Interviewer: How does a nanobody grip a mostly helical surface where greasy side chains lie among charged ones? That is the problem at this site on a heavy metal sensor histidine kinase from Pseudomonadota.

The target sequence: MKVLPMTWQRLVNDAGQTCPRCRDTGSEVQAAVERLRQALAPLGVEPQLQTQELSEATFLAEPVVSNRILINGEPIEHWLGAQTGTSPCCEQCGDNECRTLAMDGQTYEVIPQALIVRAGLIAATRMLDSTLPS

The starting nanobody, numbered sequentially along its chain: QVQLVESGGGLVQAGASLRLSCAASGSINDSDLGIEGWYRQAPGKQRELVAAIYYFIGRINYADSVKGRFTISRDRAKNMVYLQMNSLKPEDTAVYYCNFLEVGEEDLEDSWGQGTQVTVSS

Predicted complex (target, then binder):
Amino acid sequence: MKVLPMTWQRLVNDAGQTCPRCRDTGSEVQAAVERLRQALAPLGVEPQLQTQELSEATFLAEPVVSNRILINGEPIEHWLGAQTGTSPCCEQCGDNECRTLAMDGQTYEVIPQALIVRAGLIAATRMLDSTLPS
Amino acid sequence: QVQLVESGGGLVQAGASLRLSCAASGSINDSDLGIEGWYRQAPGKQRELVAAIYYFIGRINYADSVKGRFTISRDRAKNMVYLQMNSLKPEDTAVYYCNFLEVGEEDLEDSWGQGTQVTVSS
Repeated sequence: MKVLPMTWQRLVNDAGQTCPRCRDTGSEVQAAVERLRQALAPLGVEPQLQTQELSEATFLAEPVVSNRILINGEPIEHWLGAQTGTSPCCEQCGDNECRTLAMDGQTYEVIPQALIVRAGLIAATRMLDSTLPS
Repeated sequence: QVQLVESGGGLVQAGASLRLSCAASGSINDSDLGIEGWYRQAPGKQRELVAAIYYFIGRINYADSVKGRFTISRDRAKNMVYLQMNSLKPEDTAVYYCNFLEVGEEDLEDSWGQGTQVTVSS
């Protein structure tokens, strides 16, 4: 059994609030991990999700870390061939630029379940191929 | 949306063969192909994978209990997925379901058929 580590990072402010894009992405991540678990179990791969709450101080130092998804140590954009971008944050995050994912002419503030599943399947493929001679 | 209809089930004796068919209808975007497969569920048991085609990695996976006896295949022109079942055993008795997972950019579609009964008598 091989583990596919997945990490989702988001700002949670001192009032315990997170912005709508992170809240909605959280729902997408949970659904994606469950679908990946079902799909990858027959291949001997177990996705394991760790969620990380970021403080306001950490967010202000590097806002694009919020709403970041890591799969096997790499950002989701790496697996998809996508680009990390920014857009103005919600009022709760102030005058900062928050993370977006850009792919195929589309920009996503909320990362859809389908892209997370796709990235997870690609990463799992890389894991399975690494057991073969080069 | 994709709709799936299974056929080809029935009552057979141990050692016989059956071929299950899964007809897919509706709009299918080839770039959204992810996983196509067959699952089965016996009374009082959980649904289990029988065979699946994992398009992203170009591989077919079979449950250990059916390796060497069952073969999954696809006819892309007819939008059909088949399960050839040889050397059937009473333990293969179950309802067999076709499953199709489409992975688009924003949409994840997990389609299931209604199932077809396979009964293998000793």

Designer: Every structure and outcome here is a computed expectation, and real binding may differ.

Interviewer: True or false: Y to A at position 54, in CDR2, would outperform the starting design.

Designer: False, it is predicted to underperform. The tyrosine lies against target L43 and hydrogen-bonds to the backbone of target A39. With alanine the binder cannot be placed reliably, perhaps because those anchors are gone. The start remains our baseline, the best design so far.

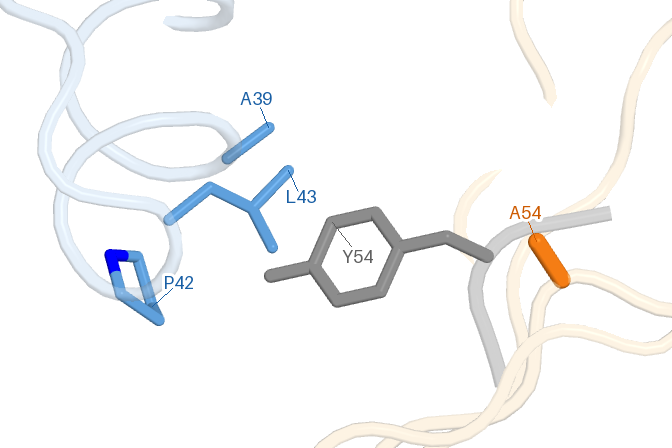
Y to A at position 54, overlaid on the earlier pose, with the old side chain gray, the new one orange and target A39, P42 and L43 blue. Dashes in these pictures mark polar contacts in a single prediction; the text follows the consensus of the predictions, so the two can differ.

Interviewer: Does the nanobody bind better with L to F at position 101, in CDR3?

Designer: Yes, far better, as predicted. Leucine meets target R35, while phenylalanine also reaches target V117, plausibly bridging two helices with its larger nonpolar face. Binder G104 gains a backbone hydrogen bond to target R118, though binder Y54 loses its hydrogen bond. This becomes the baseline.

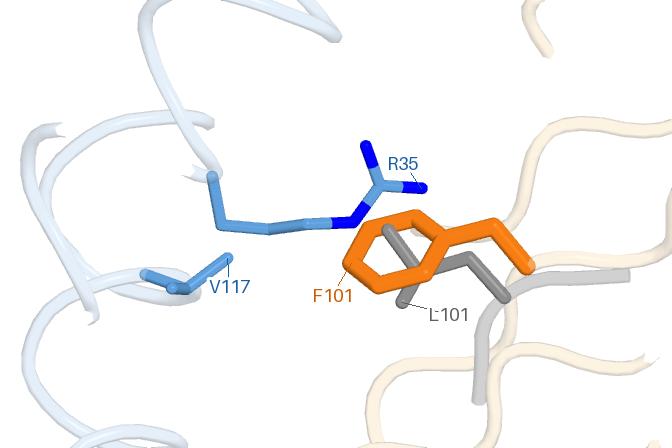
L to F at position 101, with target R35 and V117.

Interviewer: Would the target get a stronger partner from Y to V at position 54, R to A at 59 and F to Y at 101?

Designer: No, a far weaker one is expected. In the baseline, binder Y54 touches target P42 and L43, binder R59 grazes target L128 and L132, and binder F101 spans target R35 and V117. The variant has no trustworthy placement, and no single mutation can be blamed.

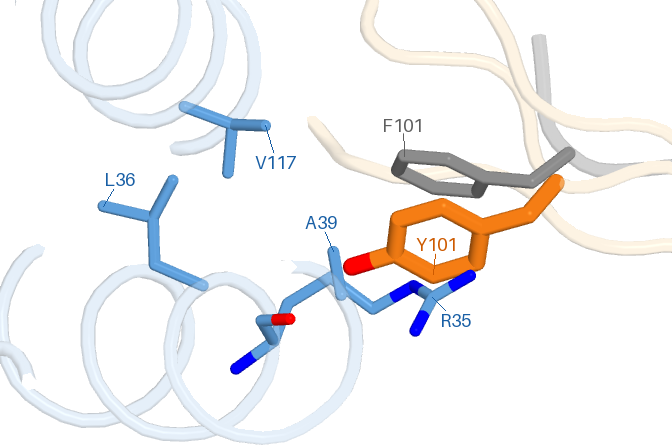
F to Y at position 101, overlaid on the earlier pose, with target R35, A39 and V117.

Interviewer: Tell me plainly whether this helps or harms: S to D at position 31 in CDR1, with E to R at 105 and D to T at 107 in CDR3.

Designer: It helps predicted binding, and all three carry forward. Position 31, previously without steady contact, forms a salt bridge with target R118. Position 105 goes from skimming the surface to a salt bridge with target D104, while 107 still only brushes target A114. Matching charges probably contributes, though no mutation is tested alone.

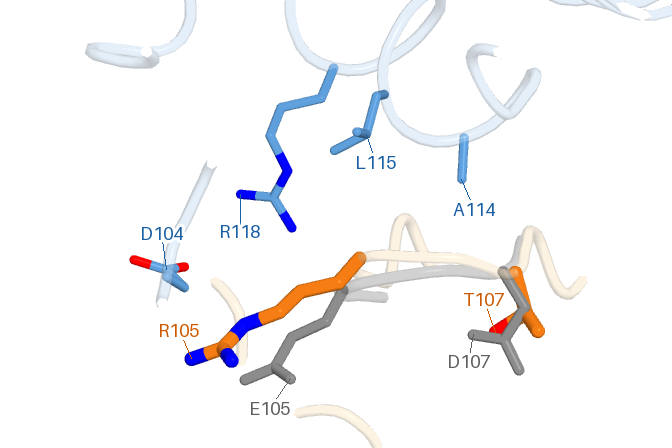
E to R at position 105 and D to T at 107, with target D104, A114, L115 and R118.

Interviewer: True or false: D to N at position 31, R to G at 105 and D to N at 110 would beat the baseline.

Designer: False, modelled binding is worse. The neutral replacements lose salt bridges to target R118, D104 and R35, respectively, and binder V103 loses its backbone hydrogen bond. That suggests the charge pairs matter collectively.

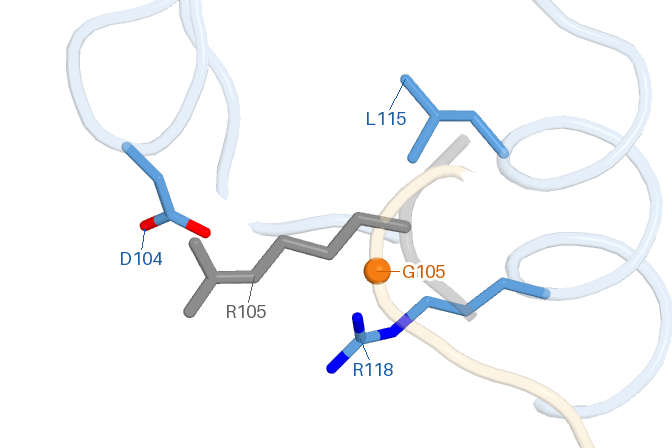
R to G at position 105, with target D104, L115 and R118.

Interviewer: Is binding better with I to M at position 57, in CDR2?

Designer: Yes, it is predicted to be better, so methionine stays. Isoleucine contacts target T125 and L128; methionine adds target L43 and A124. Its longer, flexible chain seems to fit between the helices. Binder Y54 regains its hydrogen bond and binder L33 meets target L121, although binder Y54 and F56 lose some packing.

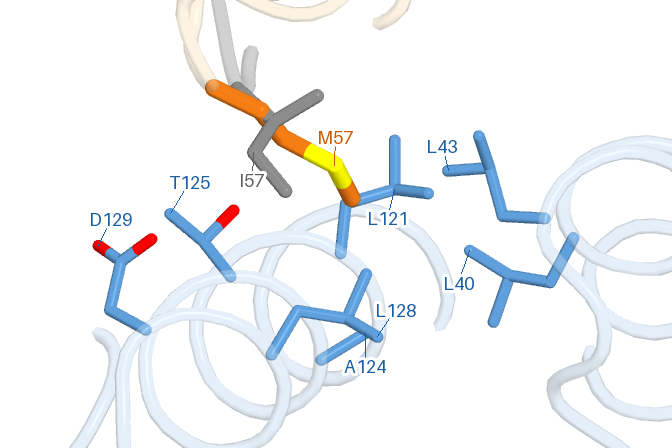
I to M at position 57, with target L43, A124, T125 and L128.

Interviewer: Could you check whether N to S at position 29, R to G at 105 and E to G at 106 make a stronger partner?

Designer: They make a weaker one, by prediction. Position 29, in CDR1, has no steady contact either way. The glycines give up the salt bridge to target D104 and the hydrogen bond to target Y108, and binder D31 and R59 also lose salt bridges. The lost charge pairing may be the cost.

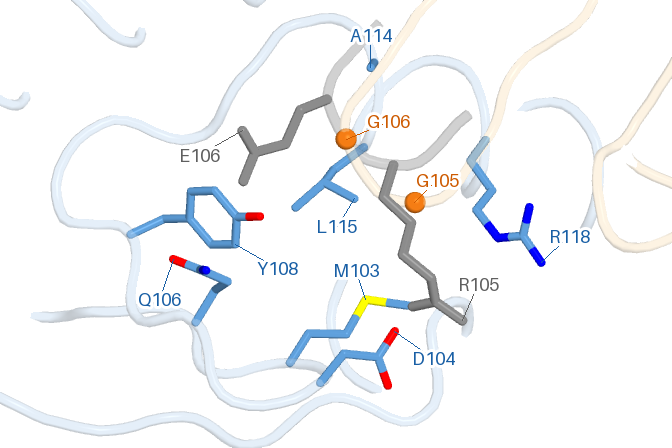
R to G at position 105 and E to G at 106, with target D104, Y108 and R118.

Interviewer: Plainly, does D to L at position 110, in CDR3, help or harm?

Designer: It harms predicted binding greatly. Aspartate forms a salt bridge with target R35, which uncharged leucine hardly reaches. Binder D31 also loses its bridge, and binder M57 some packing. As this mutation comes alone, it argues for an acid here.

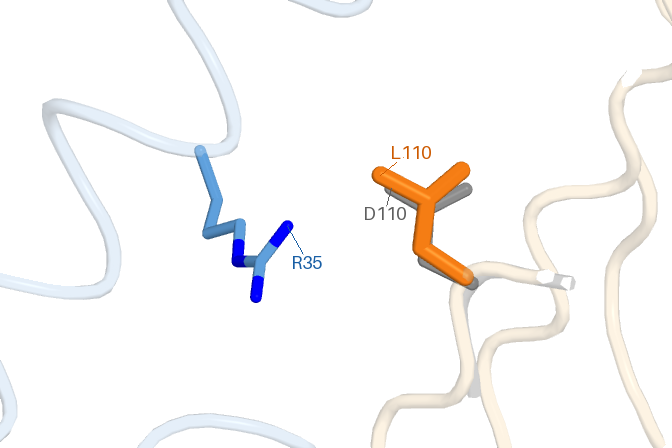
D to L at position 110, with target R35.

Interviewer: True or false: Y to D at position 55 in CDR2, with E to G at 106 and E to D at 109 in CDR3, would outperform the baseline.

Designer: True in the model, and all three are kept. Positions 55 and 109 have no steady contact before or after. Position 106 lets go of target Y108, and binder D31 loses its salt bridge. In exchange, binder G104 gains a backbone hydrogen bond to target R118, and binder R105 rests against target M103. These trades don't clearly explain the gain.

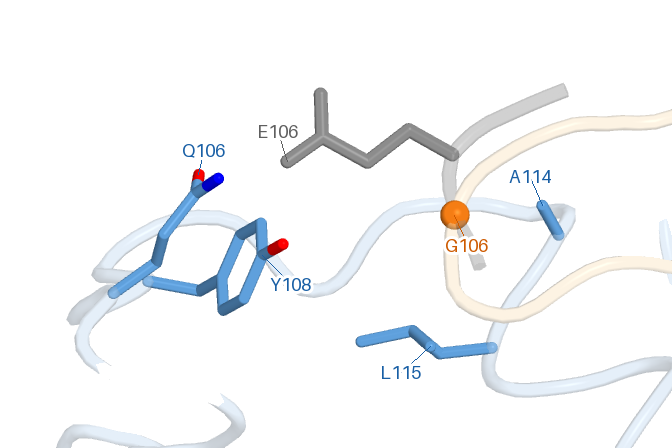
E to G at position 106, with target Y108, A114 and L115.

Interviewer: Does the nanobody bind better with L to E at position 33, in CDR1?

Designer: No, it is expected to bind far worse. Leucine nestles against target R118, L121 and I122, whereas the variant has no dependable docking. Despite the nearby arginine, burying a charge in this greasy patch is probably costly.

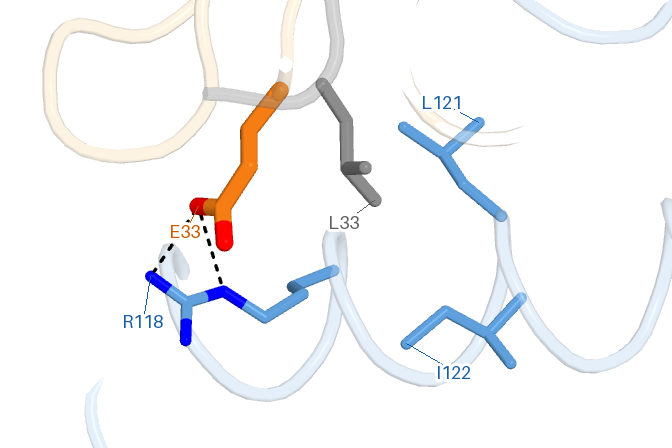
L to E at position 33, with target R118, L121 and I122.

Interviewer: Would Y to I at position 54 give the target a stronger partner?

Designer: No, a weaker one is predicted. Isoleucine keeps contact with target L43 but has no hydroxyl to bond with the backbone of target A39. Binder F101 now touches that alanine, but binder R59 loses its hold on target L128. Nonpolar contact alone seems insufficient at 54.

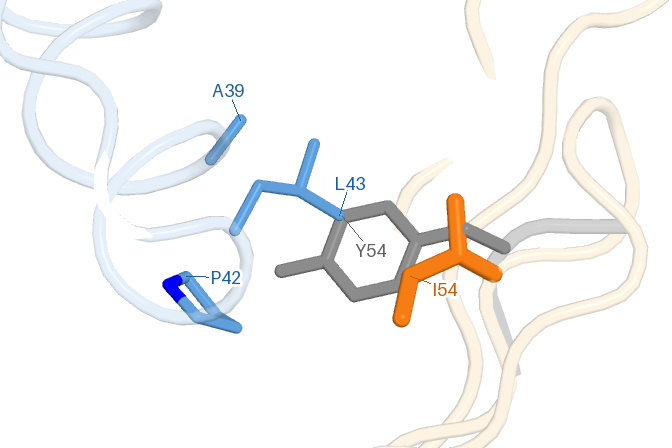
Y to I at position 54, with target A39, P42 and L43.

Interviewer: Tell me whether L to N at position 33, N to R at 61 and G to D at 104 help or harm.

Designer: They harm modelled binding severely, leaving the binder's placement uncertain. In the baseline, binder L33 covers its greasy patch, binder N61 in CDR2 hydrogen-bonds to the backbone of target P42, and binder G104 bonds through its backbone to target R118. Polarity at 33 is one suspect, but any of the three could contribute.

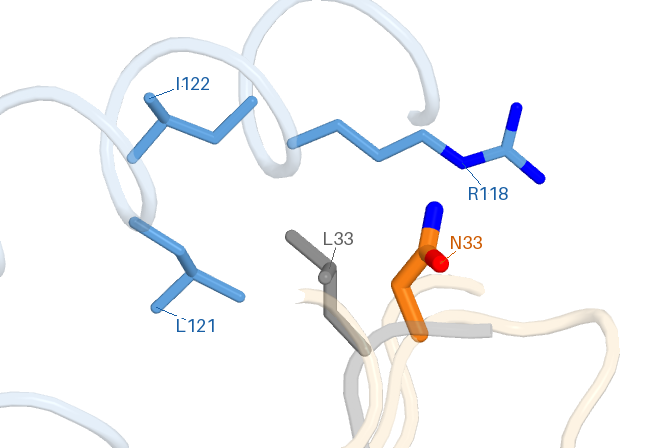
L to N at position 33, with target R118, L121 and I122.

Interviewer: True or false: E to R at position 102, in CDR3, would beat the baseline.

Designer: False, the two are predicted to roughly tie. Neither residue steadily contacts the target, which may be why reversing the charge matters little. The baseline stands.

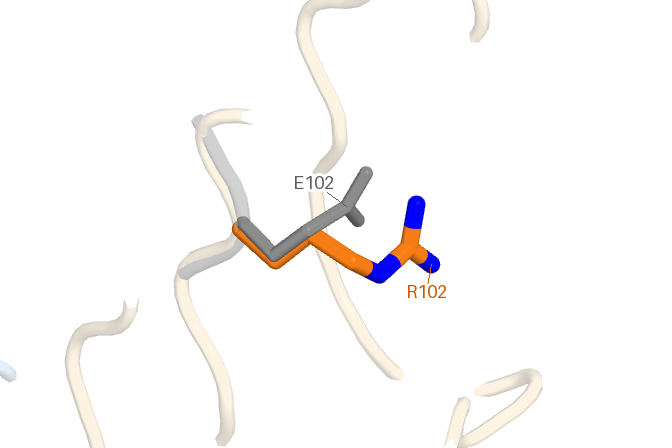
E to R at position 102, with no target residue close enough to draw.

Interviewer: Is binding better with E to V at position 36, in CDR1?

Designer: No, computed binding is about the same. Neither the acid nor the nonpolar valine engages the target consistently, so glutamate stays.

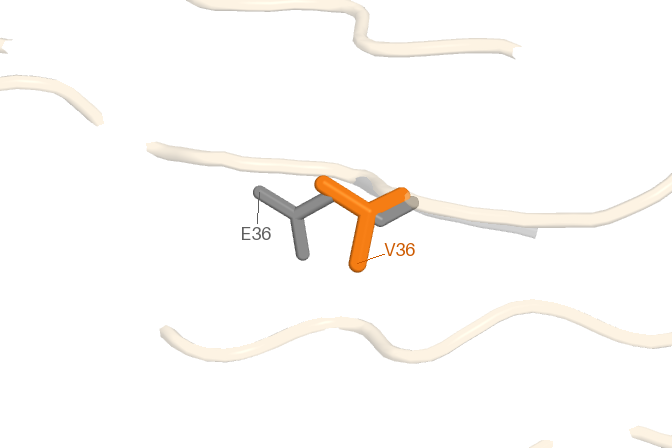
E to V at position 36, with no target residue close enough to draw.

Interviewer: Could you check whether L to F at position 33, T to W at 107 and L to E at 108 make a stronger partner?

Designer: The prediction is a far weaker one, with no reliable bound arrangement. Large rings replace the leucine beside target L121 and the threonine grazing target A114, while a charge replaces the CDR3 leucine lying against target Q113, A114 and V117. Crowding or buried charge could be responsible; this variant cannot separate them.

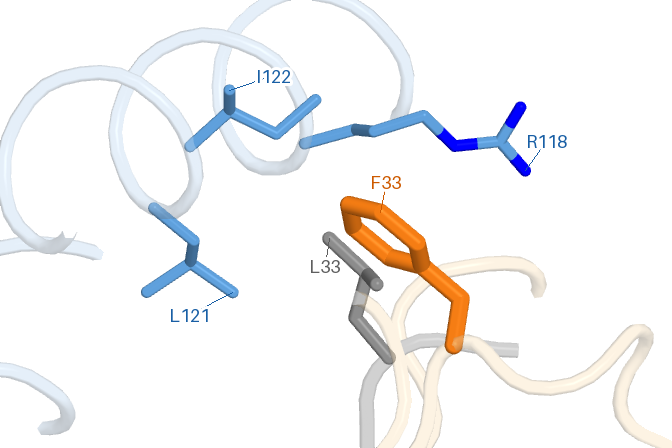
L to F at position 33, with target R118, L121 and I122.

Interviewer: Which design comes out best overall?

Designer: The one carrying D31, D55, M57, F101, R105, G106, T107 and D109. It is predicted to bind far better than the start, with a confidently modelled interface.

Its sequence: QVQLVESGGGLVQAGASLRLSCAASGSINDDDLGIEGWYRQAPGKQRELVAAIYDFMGRINYADSVKGRFTISRDRAKNMVYLQMNSLKPEDTAVYYCNFFEVGRGTLDDSWGQGTQVTVSS

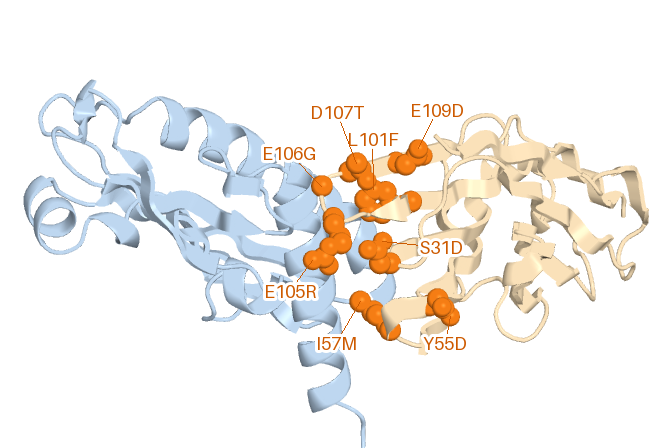
The final complex, with the target pale blue, the binder pale orange and side chains that differ from the start as orange spheres.

Interviewer: What does this target want from a binder?

Designer: The predictions favor nonpolar side chains against its helices: leucine at binder position 33, flexible methionine at 57 and phenylalanine at 101, supported by binder V103 and L108. At 54 they favor tyrosine, which can both pack and hydrogen-bond. Around that core, they favor an acid at 110 facing target R35 and, less certainly, arginine at 105 facing target D104.

They disfavor a charge at 33, smaller side chains at 54 and losing the acid at 110. The mutations tried at 36 and 102, which lack steady contacts, make little predicted difference.